The target was a Veg family protein from Bacillota.

Target sequence: MNVDKVRSEIKSKEGKILHFKFNGSRNQIVEFEGEIIETYQAIFVVKLTDNNIKSFSYSDLITSSLEIFK

Starting antibody Fv, with the heavy and light chains each numbered sequentially: VH: QVQLQESGGDLVKPGGSLRLSCAASGFTFGFNLMNWVRQAPGKGLEWLSSIFPNGIDINYADSVKGRFTISRDNAKNSLYLQMNSLRAEDTAVYYCARLLFSQGLDDDDDYWGQGTLVTVSS VL: QSALTQPPSASGSPGQSVTISCTGTSSNSIYFLYLSWYQQHPGKAPKLMIYEVSKRASGVPDRFSGSKSGNTASLTVSGLQAEDEADYFCSSYVKILIPVFGGGTKLTVL

A model of the two together, with the target as the first chain:
């Protein structure tokens, strides 16, 4: 999977509420819902349903540290 | 204990160039989005540019895009603004800032420097 | 032109309350999710007073309060004191990580 394809896919999902799964350290799994609100060259920005703002790299998706579900 | 110290403000002629620096201490500089904000004499605040911790993702105000370049050196805890093709309307106090943003992990305050004055005049 | 409009001035007597408004120019709801208020005394850097519409920054007295209704945010300063005389700016975002500032309101304590 290449970064350009992932960036394009993430850009196409801007404005949609999506389900995310983050595979953290020490086998911690966190699931949340959020909206992709902005995309940049190396990162994208998600607004969570609690209105917190998080950024993730496209590398997080490539390594499956972050997974997106509809 | 947090400190941001701008330097490099000077008197320059129109069309000239100037490089501002901002030295940071008392917080984890390399984890923070950093900003340049200016204030012309007697006027309001104008955001100019921001740079993400990765040093790659950058935003510019339309008023400075193409003339100003933001950069950072996380190893030196330093933020920079290269200003080219300076105009009289660029005369202002320039602030280095870490603006509070809702990430849920930081304190509930901003970090601002004291500002450095740039004067562009013939 | 700022996307956030403030009155150029406001005034009140010691002990009274004053409300300063900040109005967005669009229906973009993101302007008011992360709206902040800054106080600036002459020759000083801005000081954050209120963030996320109504949350007080560290060390800010509870006589400073923020609220919103529709496209308009409000800063209310109650129990006015002489040191409250300053410029007040609202701030929000046009993109979530690109801030914008209002033009400012000079508060005079009479």
């Amino acid at each position: 999977m290449n970064v350009d394809k992932v960036r394009s896919e993430i850009k196409s999902k801007e404005g949609k509420i999506l389900h995310f799964k983050f595979n953290g350290s020490r086998n911690q799994i966190v699931e949340f819902e959020g909206e992709i609100i902005e995309t940049y060259q190396a990162i994208f920005v998600v607004k969570l349903t609690d209105n917190n703002i998080k950024s993730f790299s496209y590398s997080d998706l490539i390594t499956s540290s972050l997974e997106i579900f509809k | 204990q947090v400190q941001l110290q701008e330097s490099g403000g000077d008197l320059v002629k129109p069309g000239g160039s100037l490089r501002l620096s901002c030295a940071a201490s008392g917080f984890t500089f390399g984890f923070n989005l950093m900003n340049w904000v200016r204030q012309a004499p007697g006027k309001g605040l104008e955001w100019l540019s921001s740079i993400f911790p990765n040093g790659i993702d950058i935003n510019y105000a339309d008023s400075v895009k193409g003339r100003f370049t933001i950069s950072r050196d996380n190893a030196k805890n330093s933020l920079y603004l290269q200003m080219n093709s300076l105009r009289a309307e660029d005369t202002a106090v320039y602030y280095c800032a870490r603006l509070l943003f809702s990430q849920g992990l930081d304190d509930d305050d901003d970090y601002w420097g004291q500002g450095t004055l740039v004067t562009v005049s013939s | 032109q700022s996307a956030l409009t403030q009155p150029p001035s406001a005034s009140g007597s010691p002990g009274q309350s004053v409300t300063i408004s900040c109005t967005g120019t669009s229906s973009n709801s993101i302007y008011f999710l992360y709206l902040s208020w800054y106080q600036q005394h002459p020759g000083k850097a801005p000081k954050l007073m209120i963030y996320e519409v109504s949350k007080r920054a560290s060390g800010v007295p509870d006589r400073f309060s923020g609220s919103k209704s529709g496209n308009t945010a409000s800063l209310t300063v109650s129990g006015l004191q002489a040191e409250d005389e300053a410029d007040y700016f609202c701030s929000s975002y046009v993109k979530i990580l690109i801030p914008v500032f209002g033009g400012g309101t000079k508060l005079t304590v009479l």

All structures and outcomes here were computed, and none rests on a binding measurement.

Round 1 combined heavy I56L and D57N, both in CDR-H2. Ile56 had packed against target Gln41, while Asp57 had packed against target Tyr40, Gln41 and Ala42 and hydrogen-bonded to the backbone of Gln41, Ala42 and Ile43. Versus the starting baseline, the variant was probably a much weaker binder, and it could not be placed reliably on the target. A carboxylate can accept hydrogen bonds from several backbone NH groups at once, an arrangement that a neutral amide may not have sustained.

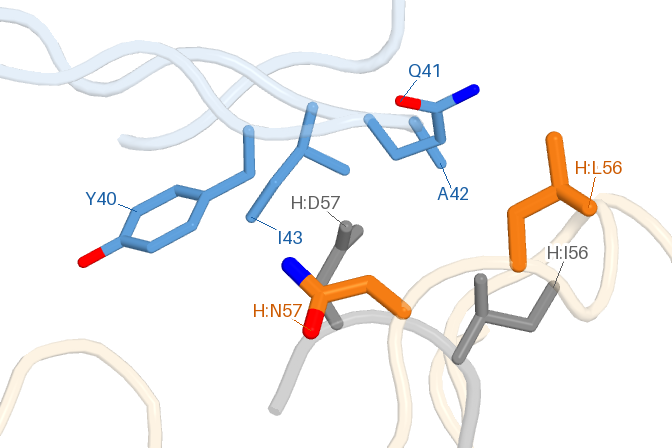
Heavy D57N and I56L beside target Tyr40, Gln41, Ala42 and Ile43, with old side chains gray, new ones orange and target residues blue. Dashes in these pictures mark polar contacts in a single prediction; the description keeps to bonds found in a majority of the models.

Round 2 paired heavy D57Q, at the same backbone-binding position, with light K95H in CDR-L3, where the lysine had rested against target Glu38. Once these swaps were introduced, the antibody became a far weaker binder in the prediction. No dependable binding mode emerged. Glutamine is uncharged and longer than aspartate, and histidine is mostly neutral, so both sites may have lost a favorable charge.

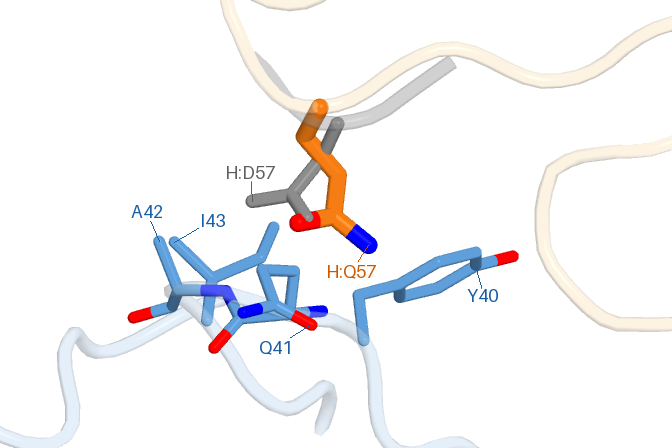
Heavy D57Q overlaid on the earlier pose, with target Tyr40 to Ile43.

Round 3 made heavy F101A, light L33G and light L97Q. Phe101 had lain against target Ile53 and Leu33 against target Asn51, whereas Leu97 had only grazed target Glu38, Tyr40 and Val45. With these swaps, predicted affinity stayed about where it was, and the baseline was kept. Ala101 and Gly33 made no lasting contact, Gln97 packed on Tyr40, and heavy Asp57 lost its packing on target Ala42 and its bond to Ile43. The two large side chains seemed dispensable, unless Gln97 offset their loss.

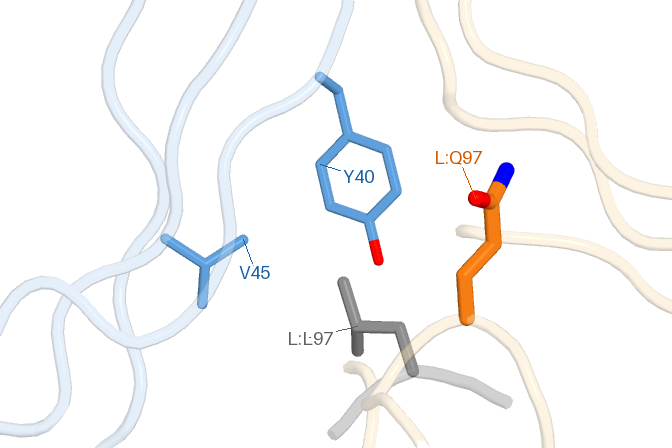
Light L97Q with target Tyr40 and Val45.

Round 4 joined heavy D57L to light Y34G. Besides Asp57 and its backbone bonds, this replaced a CDR-L1 tyrosine that had hydrogen-bonded to the backbone of target Asn51 and packed on Ile53. Against the baseline, the variant was probably much the weaker binder. Its position on the target was uncertain. Leucine resembles aspartate in shape but its side chain cannot accept hydrogen bonds, and glycine offered nothing in place of the ring.

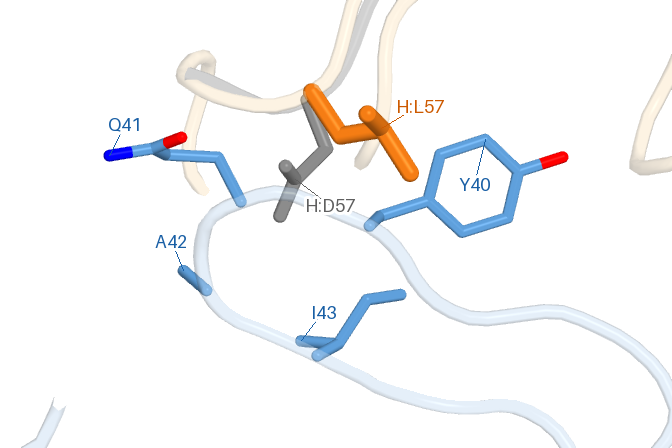
Heavy D57L superimposed on the earlier pose, beside target Tyr40 to Ile43.

Round 5 repeated heavy D57L, now with light L97Y, whose leucine had sat at the fringe of target Glu38, Tyr40 and Val45. The antibody became a far weaker predicted binder, again without a credible complex. Two different partner swaps had given the same result, which pointed to the loss of Asp57 as the shared cause.

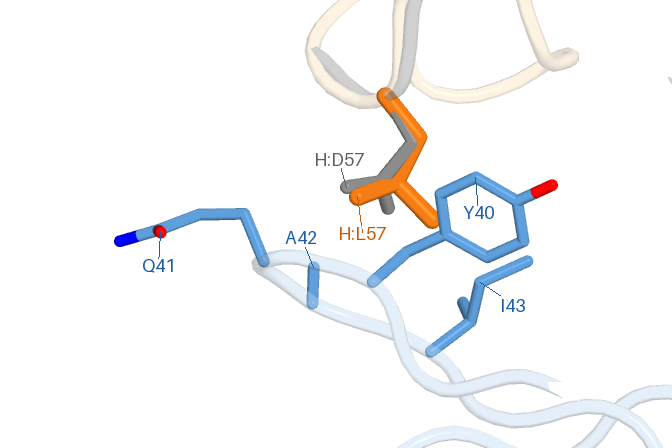
Heavy D57L placed on the earlier pose, near target Tyr40 to Ile43.

Round 6 put aromatic residues at two contact sites through heavy D57W and light I96Y. Asp57 had held the target's Tyr40 loop, and Ile96 had packed on target Ile37, Glu38 and Ile53 while its backbone hydrogen-bonded to Glu38. With these swaps, computed affinity fell sharply. No reliable placement was found, possibly because the rings crowded close-fitting sites and tryptophan could not replace the carboxylate's bonds.

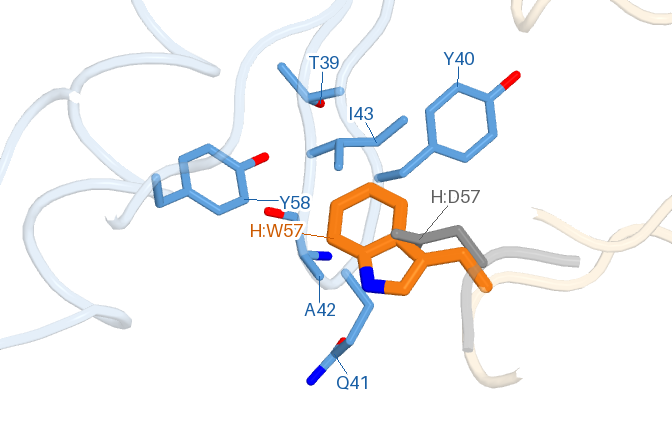
Heavy D57W overlaid on the earlier pose, with target Thr39 to Ile43 and Tyr58.

Round 7 changed heavy CDR-H3 with L100P, Q103G and D109L. Only Gln103 had made steady contact, a hydrogen bond from its backbone to target Lys54. Versus the baseline, this variant was probably the stronger binder, and all three swaps were carried forward. Gly103 merely brushed target Ile53 and Lys54, and Pro100 and Leu109 formed no steady contacts. Heavy Ile56 gained packing on target Ala42, while Asp57 lost its packing on Gln41. These contacts did little to explain the gain. Proline and glycine may have reshaped the loop, but no swap was tested alone.

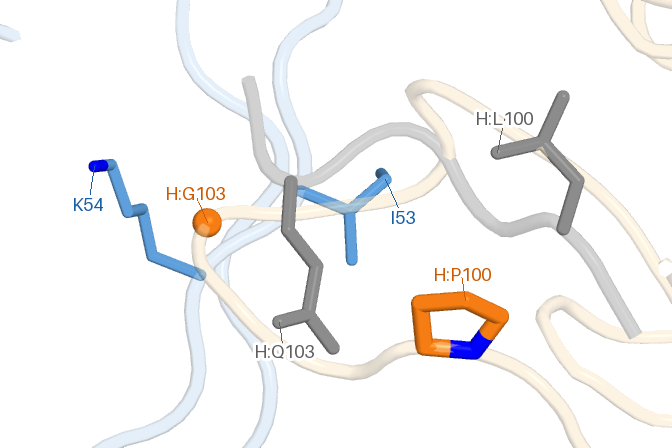
Heavy Q103G and L100P with target Ile53 and Lys54.

Round 8 introduced heavy D57E, heavy F101I and light Y34W. In the new baseline, Asp57 had kept its three backbone bonds, Phe101 had packed on target Ser55, and Tyr34 had still engaged target Asn51 and Ile53. Once the swaps were in, the antibody became a much weaker binder in the model, with no trustworthy pose. Glutamate retained the charge but added a methylene, suggesting that reach also mattered at position 57, although the other swaps could have contributed.

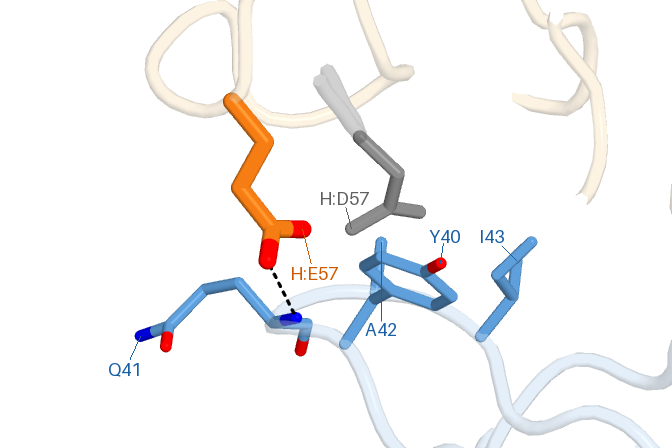
Heavy D57E beside target Tyr40 to Ile43.

Round 9 combined heavy D57Y and L105D. Asp57 had been bonded to the target loop, and Leu105 in CDR-H3 had lightly touched target Ile53. With this pair, predicted affinity dropped steeply and the binding mode was unresolved. Tyrosine was presumably too bulky to stand in for aspartate, and a new charge beside hydrophobic Ile53 may have added a penalty.

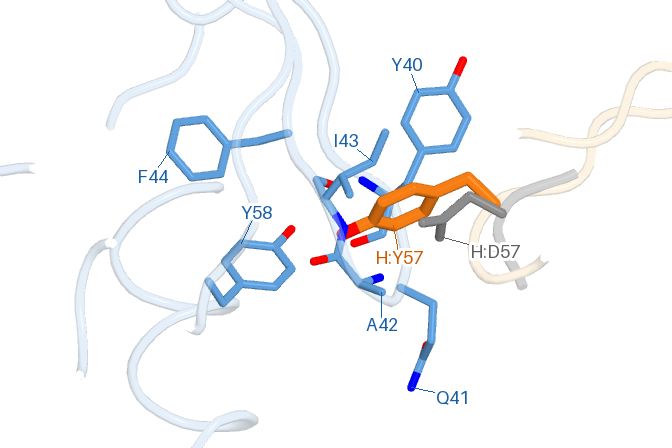
Heavy D57Y laid onto the earlier pose, with target Tyr40 to Phe44 and Tyr58.

Round 10 tested heavy N59F and G103T. Asn59 in CDR-H2 had both hydrogen-bonded to and packed on target Tyr40, while Gly103 had skimmed target Ile53 and Lys54. Relative to the baseline, the variant was probably a far weaker binder, and it had no well-defined position. Phenylalanine could not supply the hydrogen bond, and branched threonine may have restricted a loop conformation open to glycine.

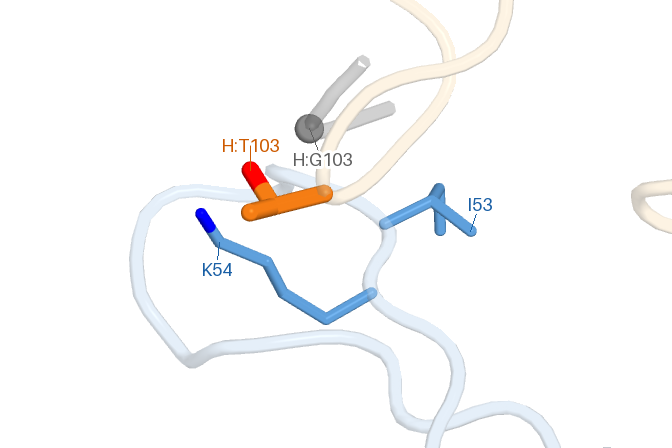
Heavy G103T superimposed on the earlier pose, with target Ile53 and Lys54.

Round 11 made heavy F52E and L105V. Phe52 in CDR-H2 had packed on target Tyr40 and Ile43, and Leu105 had made glancing contact with target Ile53. After these swaps, the antibody became a much weaker predicted binder that could not be reliably placed. The likelier cause was glutamate, which would have brought a charge against a hydrophobic patch, although the valine was not tested separately.

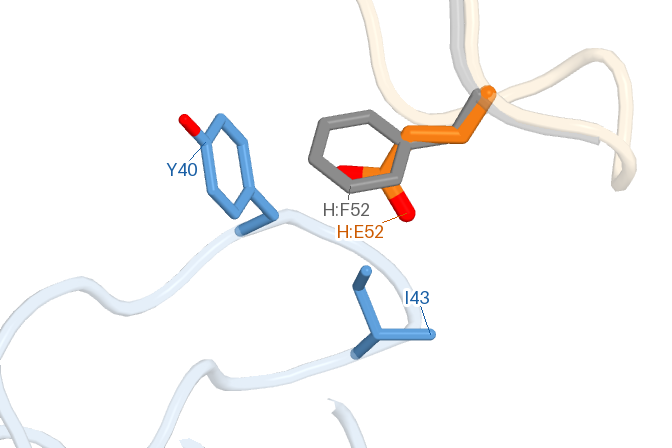
Heavy F52E overlaid on the earlier pose, with target Tyr40 and Ile43.

Round 12 brought together heavy G103K, light L33I and light Y34N. Gly103 had bordered target Ile53 and Lys54, Leu33 had packed on target Asn51, and Tyr34 had bonded to Asn51 and packed on Ile53. With the three swaps, computed affinity fell. Lys103 only brushed Ile53, Lys54 and Ser55, Ile33 stayed against Asn51, and Asn34 had no steady contact. Heavy Ile56 also lost its packing on target Ala42. Lost nonpolar contact and a positive charge near Lys54 were both plausible causes.

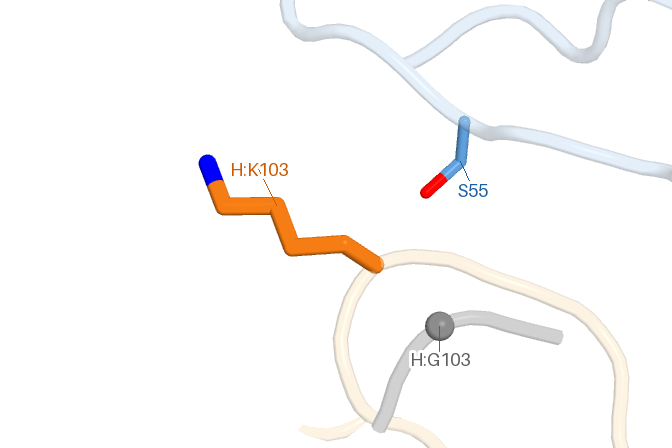
Heavy G103K near target Ser55, with the old binder laid onto the new pose.

Round 13 comprised heavy N59Q, heavy D106E and light K95E. Asn59 had hydrogen-bonded to target Tyr40, Asp106 had made no regular contact, and Lys95 had lain against target Glu38. Versus the baseline, the variant was probably much weaker in binding, and no convincing complex formed. Reversing the charge at light 95 would be expected to repel Glu38, and the longer amide at heavy 59 may have fitted poorly against Tyr40.

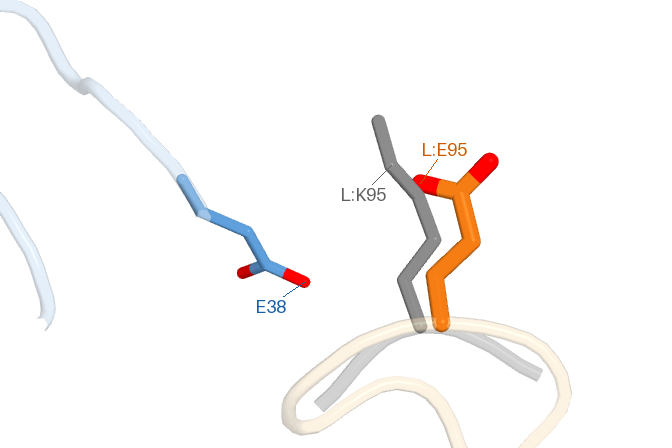
Light K95E placed on the earlier pose, beside target Glu38.

Round 14 paired heavy I56A with light I30E. Ile56 had covered target Gln41 and Ala42, and Ile30 in CDR-L1 had just reached target Lys47. Once both were replaced, the antibody became a far weaker binder in the prediction, with an uncertain pose. Any attraction between glutamate and Lys47 apparently did not make up for the loss of two nonpolar side chains.

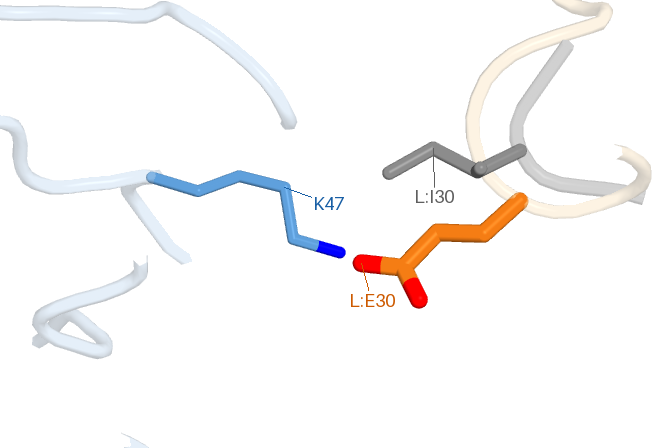
Light I30E overlaid on the earlier pose, with target Lys47.

Round 15 made light Y34R and I96N. Tyr34 had contacted target Asn51 and Ile53, and Ile96 had packed on target Ile37, Glu38 and Ile53. With these swaps, predicted affinity fell greatly and no reliable binding mode remained. Both put polar groups by a largely hydrophobic strand surface, probably at the cost of packing.

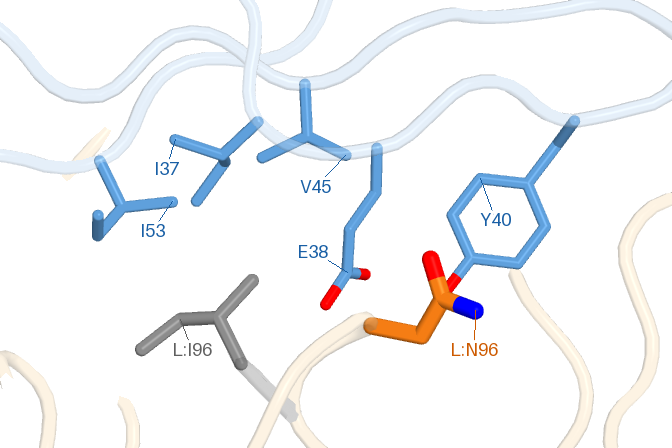
Light I96N superimposed on the earlier pose, with target Ile37, Glu38, Tyr40, Val45 and Ile53.

Round 16 combined light Y34L and P99T. Tyr34 had hydrogen-bonded to the backbone of target Asn51 and packed on Ile53, whereas Pro99 in CDR-L3 had made no steady contact. Compared with the baseline, the variant was probably the stronger binder, and both swaps were retained. Leu34 only grazed Ile53 and Thr99 made no lasting contact, so the tyrosine's hydrogen bond appeared dispensable. The contacts left the gain unexplained, though removing the proline may have let CDR-L3 settle differently.

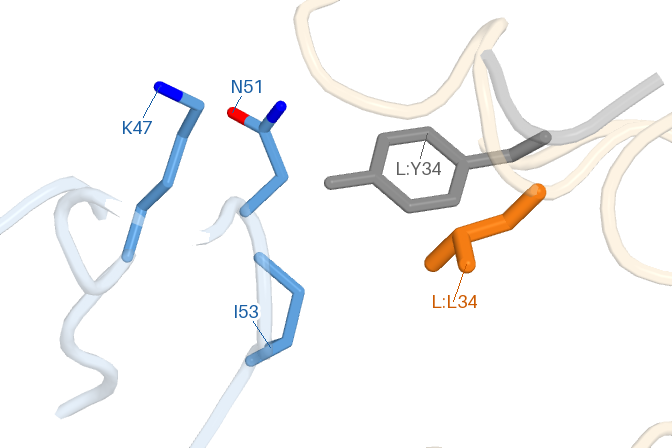
Light Y34L with target Lys47, Asn51 and Ile53.

Round 17 introduced heavy F52L and L105F. In the updated baseline, Phe52 had packed on target Ile43 and Ser55, and Leu105 had packed on target Ile53 and shared a backbone-to-backbone hydrogen bond with it. Once these swaps were made, the antibody became a tighter predicted binder, and both were kept. Leu52 still packed on Ile43, Phe105 had no steady contact, and heavy Gly103 gained a backbone hydrogen bond to Ser55. Packing was lost between heavy Asp57 and Ile43, heavy Phe101 and Ser55, and light Leu33 and target Asn51. The smaller, still nonpolar leucine may have left room for CDR-H3 to approach Ser55, but the two swaps were not separated.

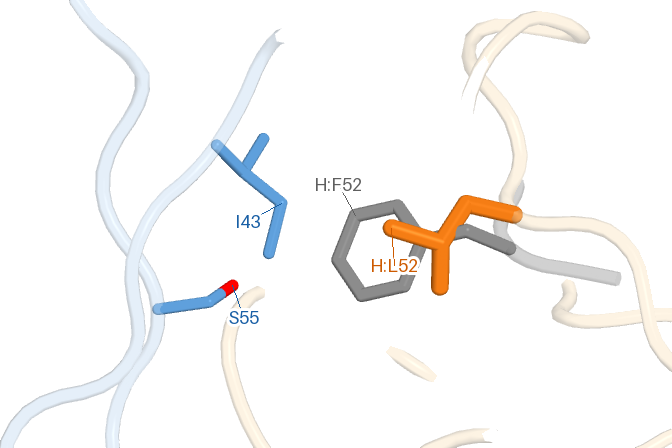
Heavy F52L with target Ile43 and Ser55.

The round 17 design was the best overall, carrying heavy F52L, L100P, Q103G, L105F and D109L with light Y34L and P99T. It was predicted to bind far more strongly than the start, through a confidently modelled interface.

Final sequence: VH: QVQLQESGGDLVKPGGSLRLSCAASGFTFGFNLMNWVRQAPGKGLEWLSSILPNGIDINYADSVKGRFTISRDNAKNSLYLQMNSLRAEDTAVYYCARLPFSGGFDDDLDYWGQGTLVTVSS VL: QSALTQPPSASGSPGQSVTISCTGTSSNSIYFLLLSWYQQHPGKAPKLMIYEVSKRASGVPDRFSGSKSGNTASLTVSGLQAEDEADYFCSSYVKILITVFGGGTKLTVL

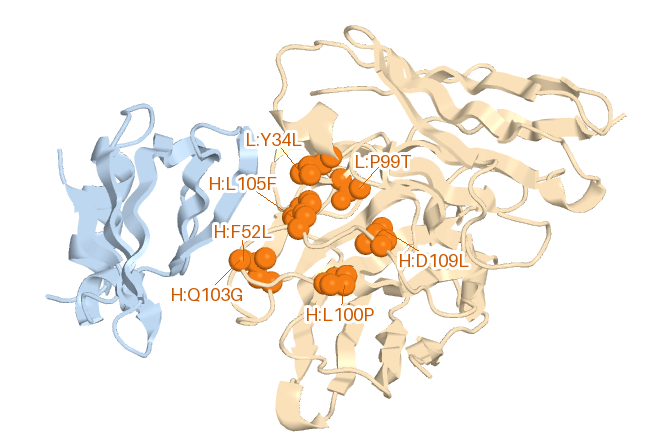
The final complex, with the target pale blue, the binder pale orange and side chains that differ from the start as orange spheres.

The predictions most consistently favored a short carboxylate at heavy 57, bonded to the target backbone from Gln41 to Ile43. Every variant lacking this aspartate fared far worse, although each also carried other swaps. Around it, they favored nonpolar packing, with heavy Ile56 on target Gln41 and Ala42 and heavy Leu52 on Ile43. Glycine at heavy 103 went with a backbone-to-backbone bond to target Ser55.

On the light chain, the best model set Lys95, the Ile96 backbone and Tyr31 against target Glu38. Hydrophobic side chains covered the neighboring surface: Ile96 on target Tyr40 and Val45, Leu97 on Tyr40, Ile30 on Lys47 and Ile53, and Tyr31 on Ile53. Light 34 needed no aromatic ring when leucine was accompanied by Thr99.

With the caution that swaps were always tested in groups, the predictions disfavored replacing heavy Asp57, Ile56 or Asn59, enlarging heavy Gly103, removing the positive charge at light 95, and placing charged or polar side chains at heavy 52, light 30 or light 96.